Client: The target is an N-acetyltransferase, and its site mixes greasy side chains, charged groups and exposed backbone. How does a small binder cover the greasy parts while giving the polar ones suitable partners?

The target sequence is: MATEFSDQTDASRYAMHVDGELVGVLDYRILGDSISLTRAFTVPHHRGKGYAAQLVEYAVGEIEKGGTLRIVPMCWYVADWFEAHPDRAALLQRRAG

The starting minibinder, of 88 residues, is: MSARVLRIVGMMYIYAVASGIDERLAARILSDFVREVRRRDWREALREAFRRMREYAIANGFGEEDIEDLNKNEEYYERLLAEEFEAQ

Modelled complex:
């Protein structure tokens, strides 16, 4: 079983594949010093397997590595994820110095 | 109207366009929302804004998962606005 995460920059989304099959996407939009996470979508027959949470975790990790972008949760799923992970809340208030 | 409420309106606009709502329609819906919220009935204004988004989505063949996303996001934006209008 092969789990693959990617940043599809030309489509402005993070994507997750399992055994070569797309299971979910997380759309984003970068404006200035902010990256807005606008929509989380899991392919319906792959729902209930924790894929959306894994994808958000991947995306947050990649944004943190990038260093300066402030995350704006524009959809319910991402907002709920941050409520469940308060240790990551600093990424909502990031400031480029 | 406070800067925080205006920021939330901007977030709703960007969300609507990202969800596939026509850009001009999204602008009109949120412009109407801003006007209506000044009349004291922000919950009703929010319901109407999302009703119009769902109406567009249905008319343009969006799936059930898209309608569910709109419903869940109406709940999210209600929470954000409640923090601004009713949190003290």
């Amino acid at each position: 079983m092969a789990t693959e995460f990617s940043d599809q920059t030309d489509a402005s989304r993070y994507a997750m594949h399992v055994d070569g099959e797309l299971v979910g996407v997380l759309d984003y939009r970068i404006l200035g010093d902010s990256i807005s996470l606008t929509r989380a979508f899991t392919v319906p027959h792959h729902r209930g397997k924790g894929y959306a949470a894994q994808l958000v975790e991947y995306a947050v990790g990649e944004i943190e590595k990038g260093g300066t972008l402030r995350i704006v949760p524009m959809c319910w799923y991402v907002a709920d994820w941050f409520e469940a992970h308060p240790d990551r809340a600093a990424l909502l208030q990031r400031r480029a110095g | 109207m406070s800067a925080r409420v205006l920021r939330i309106v901007g977030m709703m606009y960007i969300y609507a366009v990202a969800s596939g709502i026509d850009e001009r329609l999204a602008a009109r819906i949120l412009s109407d929302f801003v006007r209506e919220v000044r009349r004291r009935d922000w919950r009703e204004a929010l319901r109407e804004a999302f009703r119009r988004m769902r109406e567009y989505a249905i008319a343009n063949g969006f799936g059930e998962e898209d309608i569910e996303d709109l419903n869940k996001n109406e709940e999210y934006y209600e929470r954000l606005l409640a923090e601004e209008f009713e949190a003290q």

Consultant: All structures and outcomes here are computed predictions, untested by experiment. At the start, M11 and I14 on the binder's first helix lie against target M74, with M11 also reaching V72. On the binder's fourth helix, D66 and R79 form salt bridges with target R39 and D80. Binder D69, K72, N73 and Y76 gather around target W76, and binder N73, Y76 and Y77 hydrogen-bond to the target's backbone.

Client: Does the binder change N73W cost us anything in binding?

Consultant: Yes, predicted binding falls sharply. Binder N73 rests against target C75 and W76 and hydrogen-bonds to the W76 backbone. With tryptophan, the binder has no reliable placement. The large ring probably cannot reproduce the small amide's close fit against the backbone, so N73 stays.

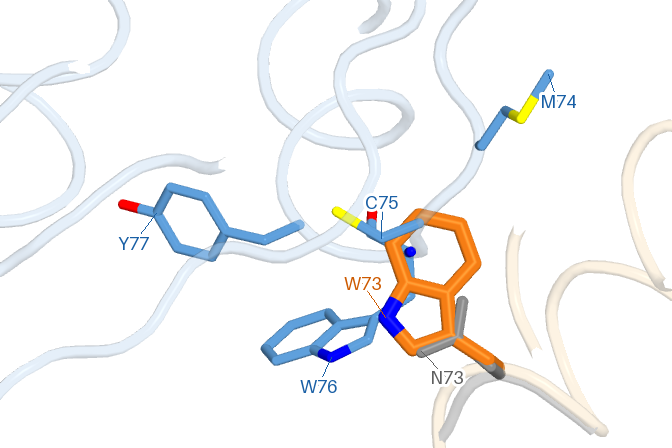
N73W is overlaid on the earlier pose near target M74, C75, W76 and Y77, with the old side chain gray, the new one orange and target residues blue. The close-ups each come from a single predicted structure, whose polar contacts are dashed; some don't hold up in repeat predictions, and the text doesn't count them.

Client: What is the predicted effect of E68R on complex formation?

Consultant: It is predicted to be about unchanged. Binder E68, on the fourth helix, has no consistent partner. Arginine brings a positive charge near target R47, which could repel it, but the position seems peripheral enough to tolerate that. The change is not kept.

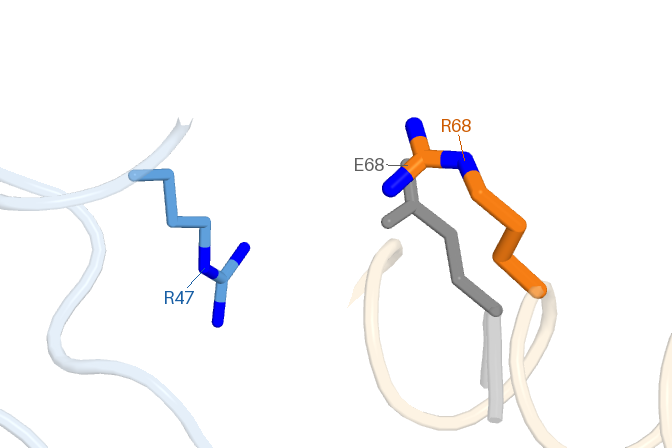
E68R is shown beside target R47.

Client: Up, down or flat: how does E65A with R79M affect binding?

Consultant: Down, in the prediction. Binder E65 only grazes target F41 and R47, whereas binder R79 pairs with target D80. Methionine cannot make that salt bridge, which is a plausible cause, but the changes come together and the new binding arrangement is uncertain. Neither carries forward.

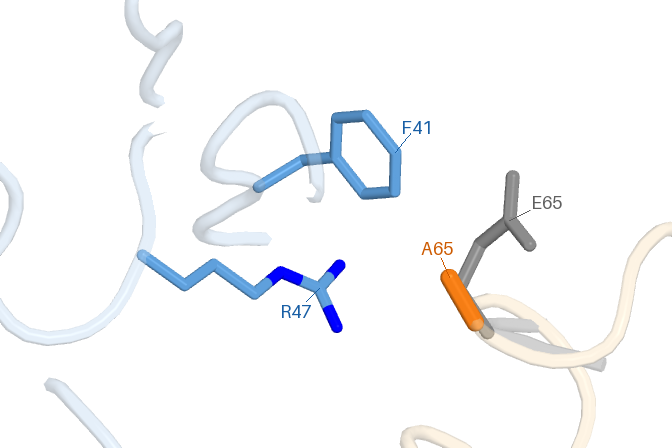
E65A is shown with target F41 and R47.

Client: Do we lose any binding with N73Y and R79Y together?

Consultant: Yes, the predicted loss is large, and no convincing complex emerges. The tyrosines replace both the amide that bonds to target W76's backbone and the charge that pairs with target D80. Bulk at binder position 73 may again be the trouble, though either change could contribute. Both are dropped.

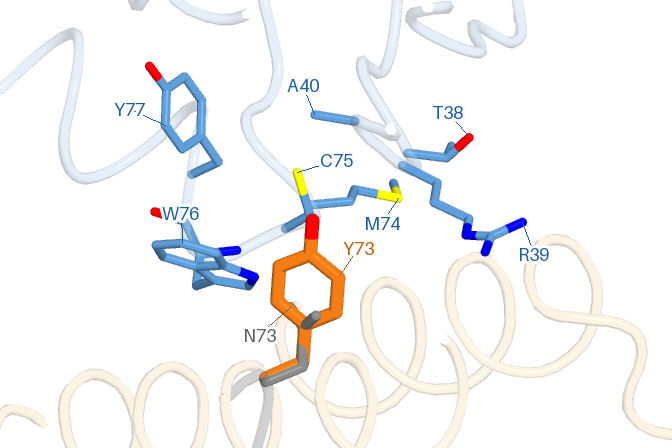
N73Y is overlaid on the earlier pose near target T38, R39, M74, C75 and W76.

Client: What should E65A with D66G do to complex formation?

Consultant: Complex formation is predicted to be disfavoured. Alanine removes the acid lying loosely by target F41 and R47, and glycine removes the one that forms a salt bridge with target R39. Glycine also tends to loosen a helix. Either lost charge or a less stable fourth helix could be responsible, but this design is not placed firmly enough to tell. Both acids stay.

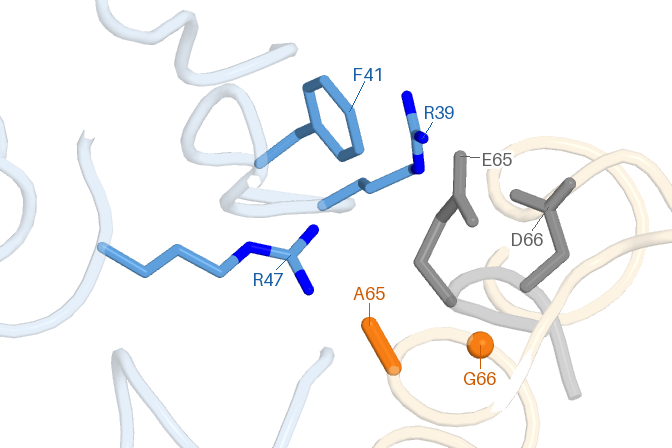
E65A and D66G are shown with target R39, F41 and R47.

Client: Does binding go up, go down or stay flat with N73R?

Consultant: Down, and predicted to be far down. Arginine can donate hydrogen bonds, but it is much longer than asparagine and carries a charge. Its contacts cannot be assigned with confidence, so I can only infer that polarity is not enough to fit beside target C75 and W76. Like tryptophan and tyrosine, it may simply be too big. The change is rejected.

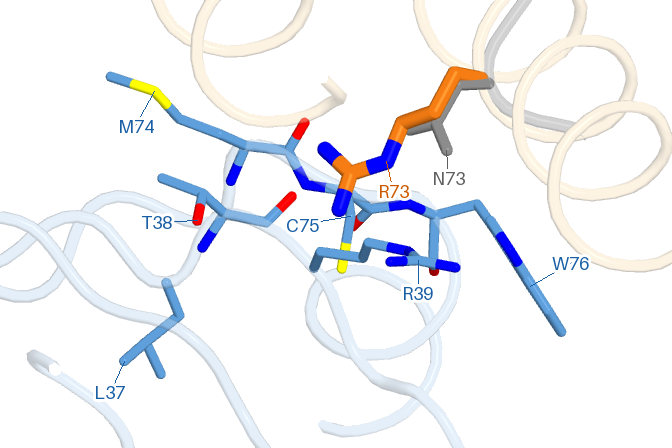
N73R is overlaid on the earlier pose among target L37, T38, R39, M74, C75 and W76.

Client: Is there a binding cost to E68T with K72F?

Consultant: Yes, modelled binding is weaker. Binder E68 has no regular contact to lose, while K72 lies against target W76, so suspicion falls more on position 72, though the pair does not isolate it. A flexible lysine can drape along an indole ring in a way that a rigid phenyl group may not. With no dependable arrangement for this design, that remains a guess. The starting sequence is still the working design.

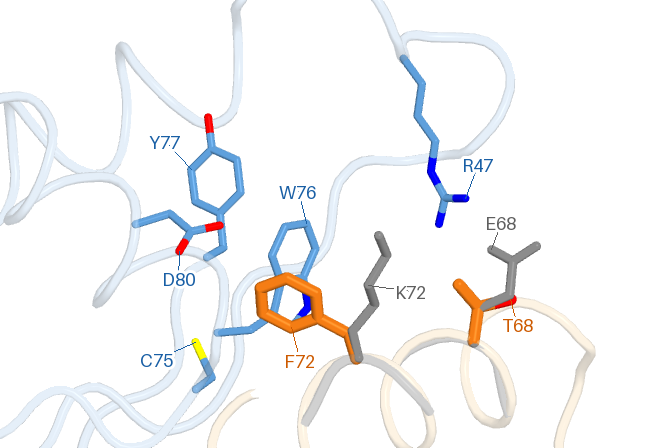
K72F and E68T are overlaid on the earlier pose near target R47, C75, W76, Y77 and D80.

Client: Predict the outcome of M11W with Y15M, both on the first helix.

Consultant: Complex formation is predicted to be strongly favoured. Binder W11 meets the same target residues as the methionine, V72 and M74, and its broad ring probably covers that greasy patch more fully. Binder Y15 brushes target T38 and M74, while M15 brushes only M74. The slimmer residue might make room for the tryptophan, so the credit belongs to the pair. The gain comes even though binder N73 loses its packing with target C75, and binder Y76 with target M74. This becomes the working design.

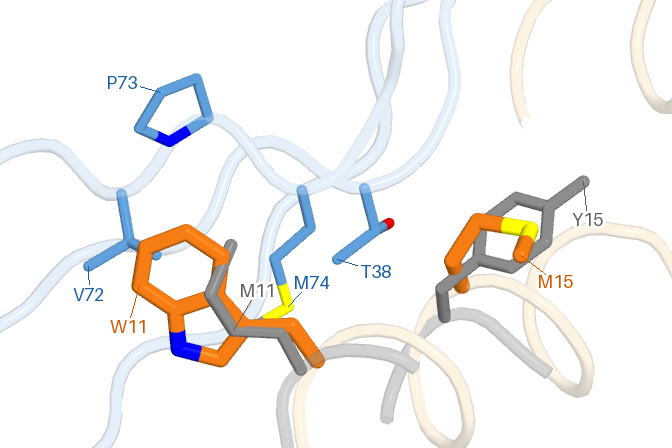
M11W and Y15M are shown with target T38, V72, P73 and M74.

Client: Up, down or flat for D69M on that background?

Consultant: Down by a wide margin, as computed. Binder D69 hydrogen-bonds to target W76. Methionine gives up that bond and makes only glancing contact with target A40, F41 and W76. It seems to surrender a polar interaction without gaining firm packing in return, and it is not kept.

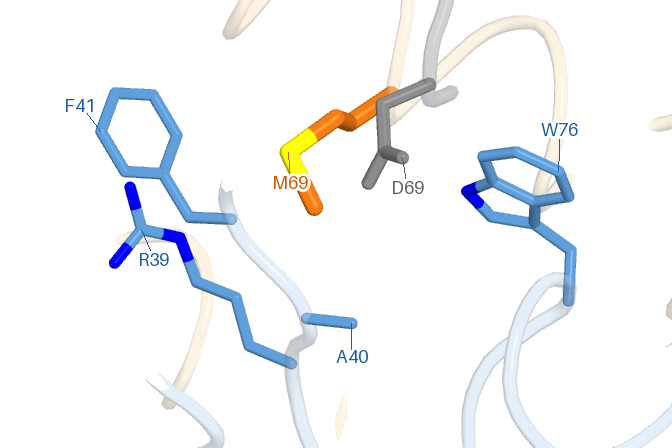
D69M is shown with target R39, A40, F41 and W76.

Client: Does Y77I cost us anything?

Consultant: Yes, a great deal of predicted binding. Binder Y77, on the fourth helix, hydrogen-bonds to the backbone of target M74. Isoleucine is shorter, has no hydroxyl and finds no lasting partner. Elsewhere, binder Y76 gains packing against target P73, but binder A18 comes away from target T38, binder D66 loses its salt bridge to target R39, and binder N73 stops packing against target W76. That spread suggests the tyrosine helps set the position of the whole binder, and it stays.

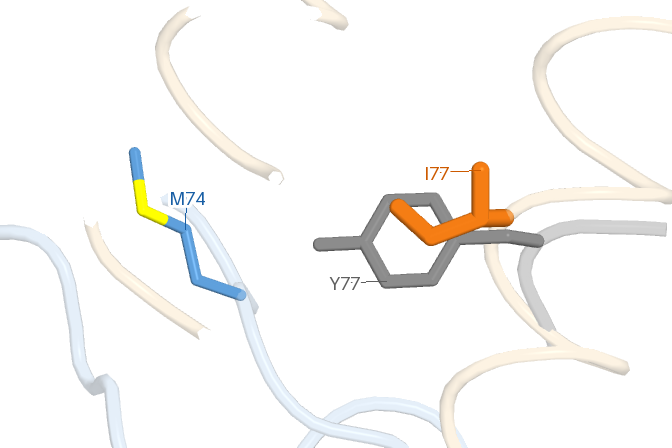
Y77I is shown beside target M74.

Client: How is I14W expected to affect complex formation?

Consultant: It is predicted to favour it. In the working design, binder I14 touches target R29 and M74. Tryptophan keeps R29, although it does not pack against M74 in this model. The contacts alone therefore do not explain the gain. One possibility is that a flat indole offers arginine a better surface than a branched aliphatic chain does. W14 joins the working design.

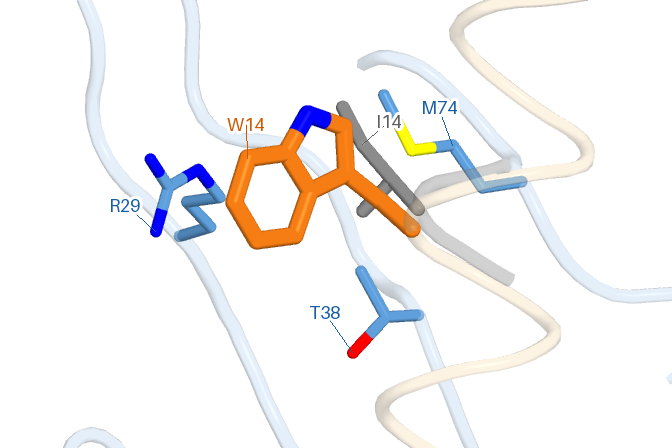
I14W is shown with target R29, T38 and M74.

Client: Which way does binding move with D69I: up, down or flat?

Consultant: Up, according to the prediction. The hydrogen bond from binder D69 to target W76 goes, but isoleucine settles against target F41, and binder E65 gains a salt bridge with target R47. So the hydrogen bond can be traded away. A compact, branched side chain apparently fits against F41 where flexible methionine only skims it, although the methionine design also lacks W14. I69 is carried forward.

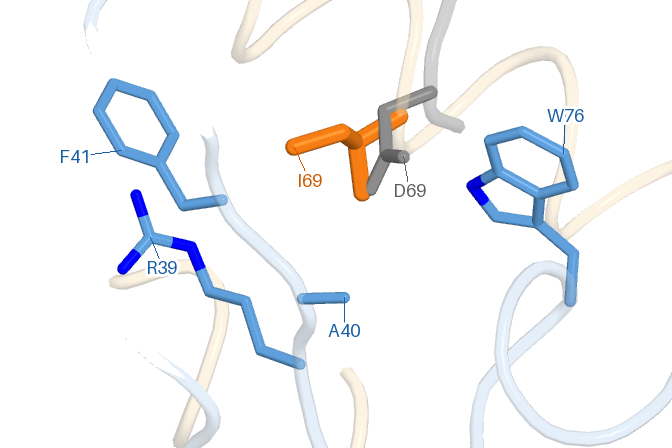
D69I is shown with target R39, A40, F41 and W76.

Client: Do we give up any binding with A18K?

Consultant: Yes, the expected loss is large. Binder A18, on the first helix, sits against target T38. Lysine keeps that contact and adds a hydrogen bond to the backbone of target Y28. However, binder W14, which does reach target M74 in the current working design, loses that contact. The long charged chain may nudge the helix off the greasy patch, or be costly to strip of water. Alanine stays.

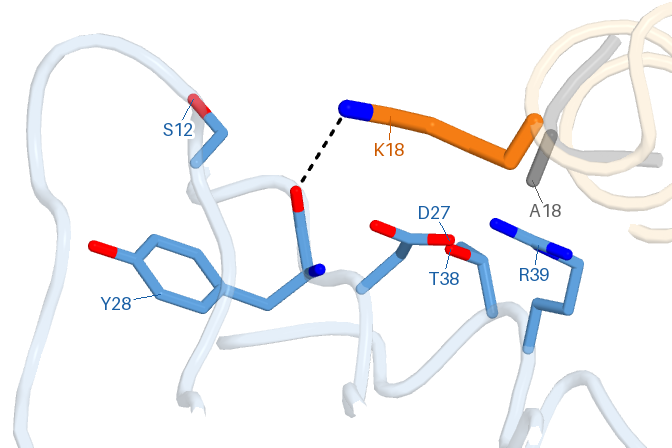
A18K is shown with target S12, D27, Y28, T38 and R39.

Client: What is the forecast for complex formation with M15Y and Y76F?

Consultant: It is predicted to be heavily disfavoured. Binder Y76 lies against target C75, W76 and A79 and hydrogen-bonds to the backbone of target P73. Phenylalanine keeps the ring but lacks the hydroxyl. Meanwhile, binder M15, in light contact with target T38 and M74, reverts to a tyrosine that might crowd the nearby binder tryptophans. The resulting complex is too uncertain to separate these explanations, and neither change is kept.

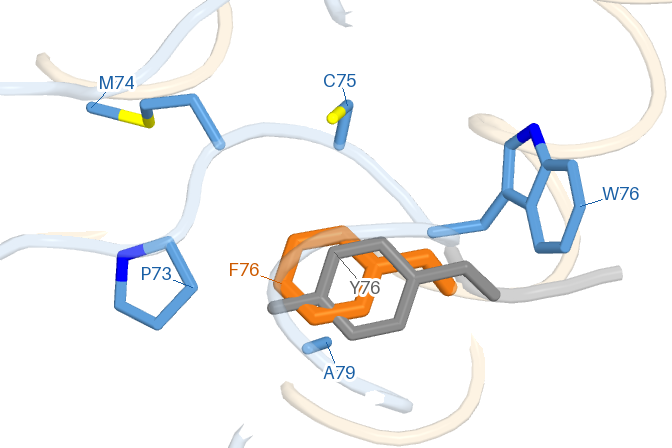
Y76F is shown with target P73, M74, C75, W76 and A79.

Client: Up, down or flat for W11I with K72V?

Consultant: Steeply down, as modelled. Binder W11 covers target V72 and M74, and binder K72 runs alongside target W76. Both replacements are shorter and branch close to the backbone, so they may fail to reach those surfaces. The binder finds no trustworthy position, and the blame cannot be divided. The working design is unchanged.

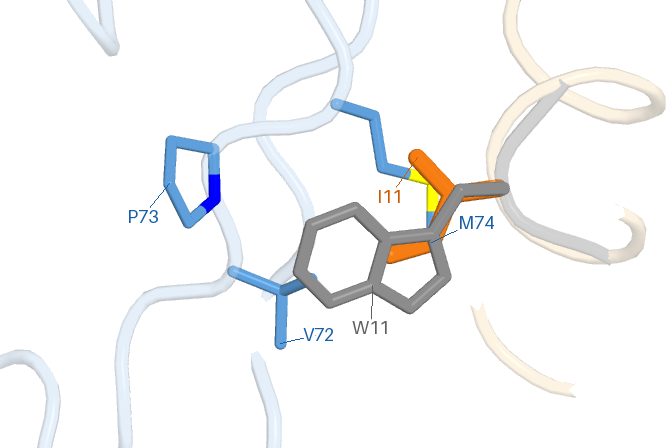
W11I is overlaid on the earlier pose near target V72, P73 and M74.

Client: Does W11M with N73S carry a cost in binding?

Consultant: Yes, predicted binding is much poorer. Binder M11 still contacts target V72 and M74, though with a smaller side chain. Serine at binder position 73 lacks asparagine's backbone hydrogen bond and hardly reaches target W76. Binder E65 also exchanges its salt bridge to target R47 for contact with target P44. Either change could drive the loss, and both are discarded.

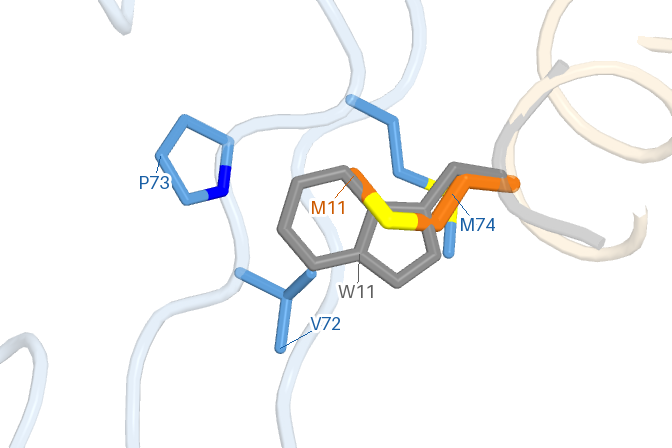
W11M is shown with target V72, P73 and M74.

Client: Which design comes out best overall?

Consultant: The one carrying M11W, I14W, Y15M and D69I. It is predicted to bind far better than the start, and its interface is modelled with confidence.

Its sequence is: MSARVLRIVGWMYWMAVASGIDERLAARILSDFVREVRRRDWREALREAFRRMREYAIANGFGEEDIEILNKNEEYYERLLAEEFEAQ

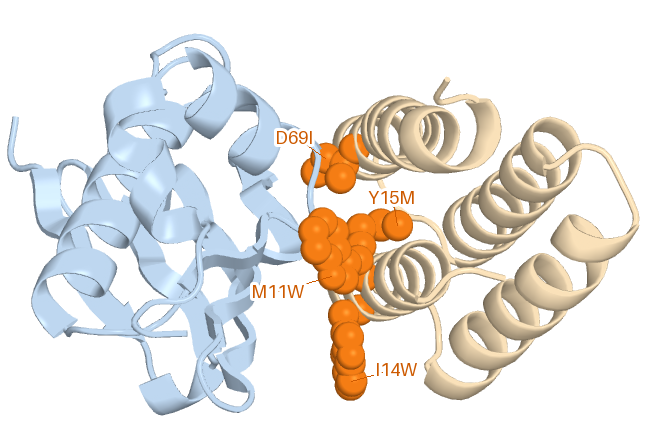
The whole final complex is shown with the target pale blue, the binder pale orange and the side chains that differ from the start as orange spheres.

Client: So what does this target want from a binder?

Consultant: On the binder's first helix, the predictions favour broad aromatic surfaces: W11 over target V72 and M74, introduced together with M15, and W14 against target R29 and M74. Beside target T38, they prefer a small alanine to lysine at binder position 18.

On the fourth helix, they favour side chains that can hydrogen-bond to exposed backbone, with binder N73, Y76 and Y77 reaching target W76, P73 and M74 respectively. Binder I69 supplies compact hydrophobic packing against target F41, and binder K72 lies along target W76. Around these, binder E65, D66 and R79 complement the charges of target R47, R39 and D80.

The predictions argue against bulky residues at binder position 73, methionine at 69 and isoleucine at 77. Shrinking W11 or N73, replacing K72, removing the Y76 hydroxyl and neutralising D66 or R79 on the binder also look risky, although that evidence comes only from paired changes.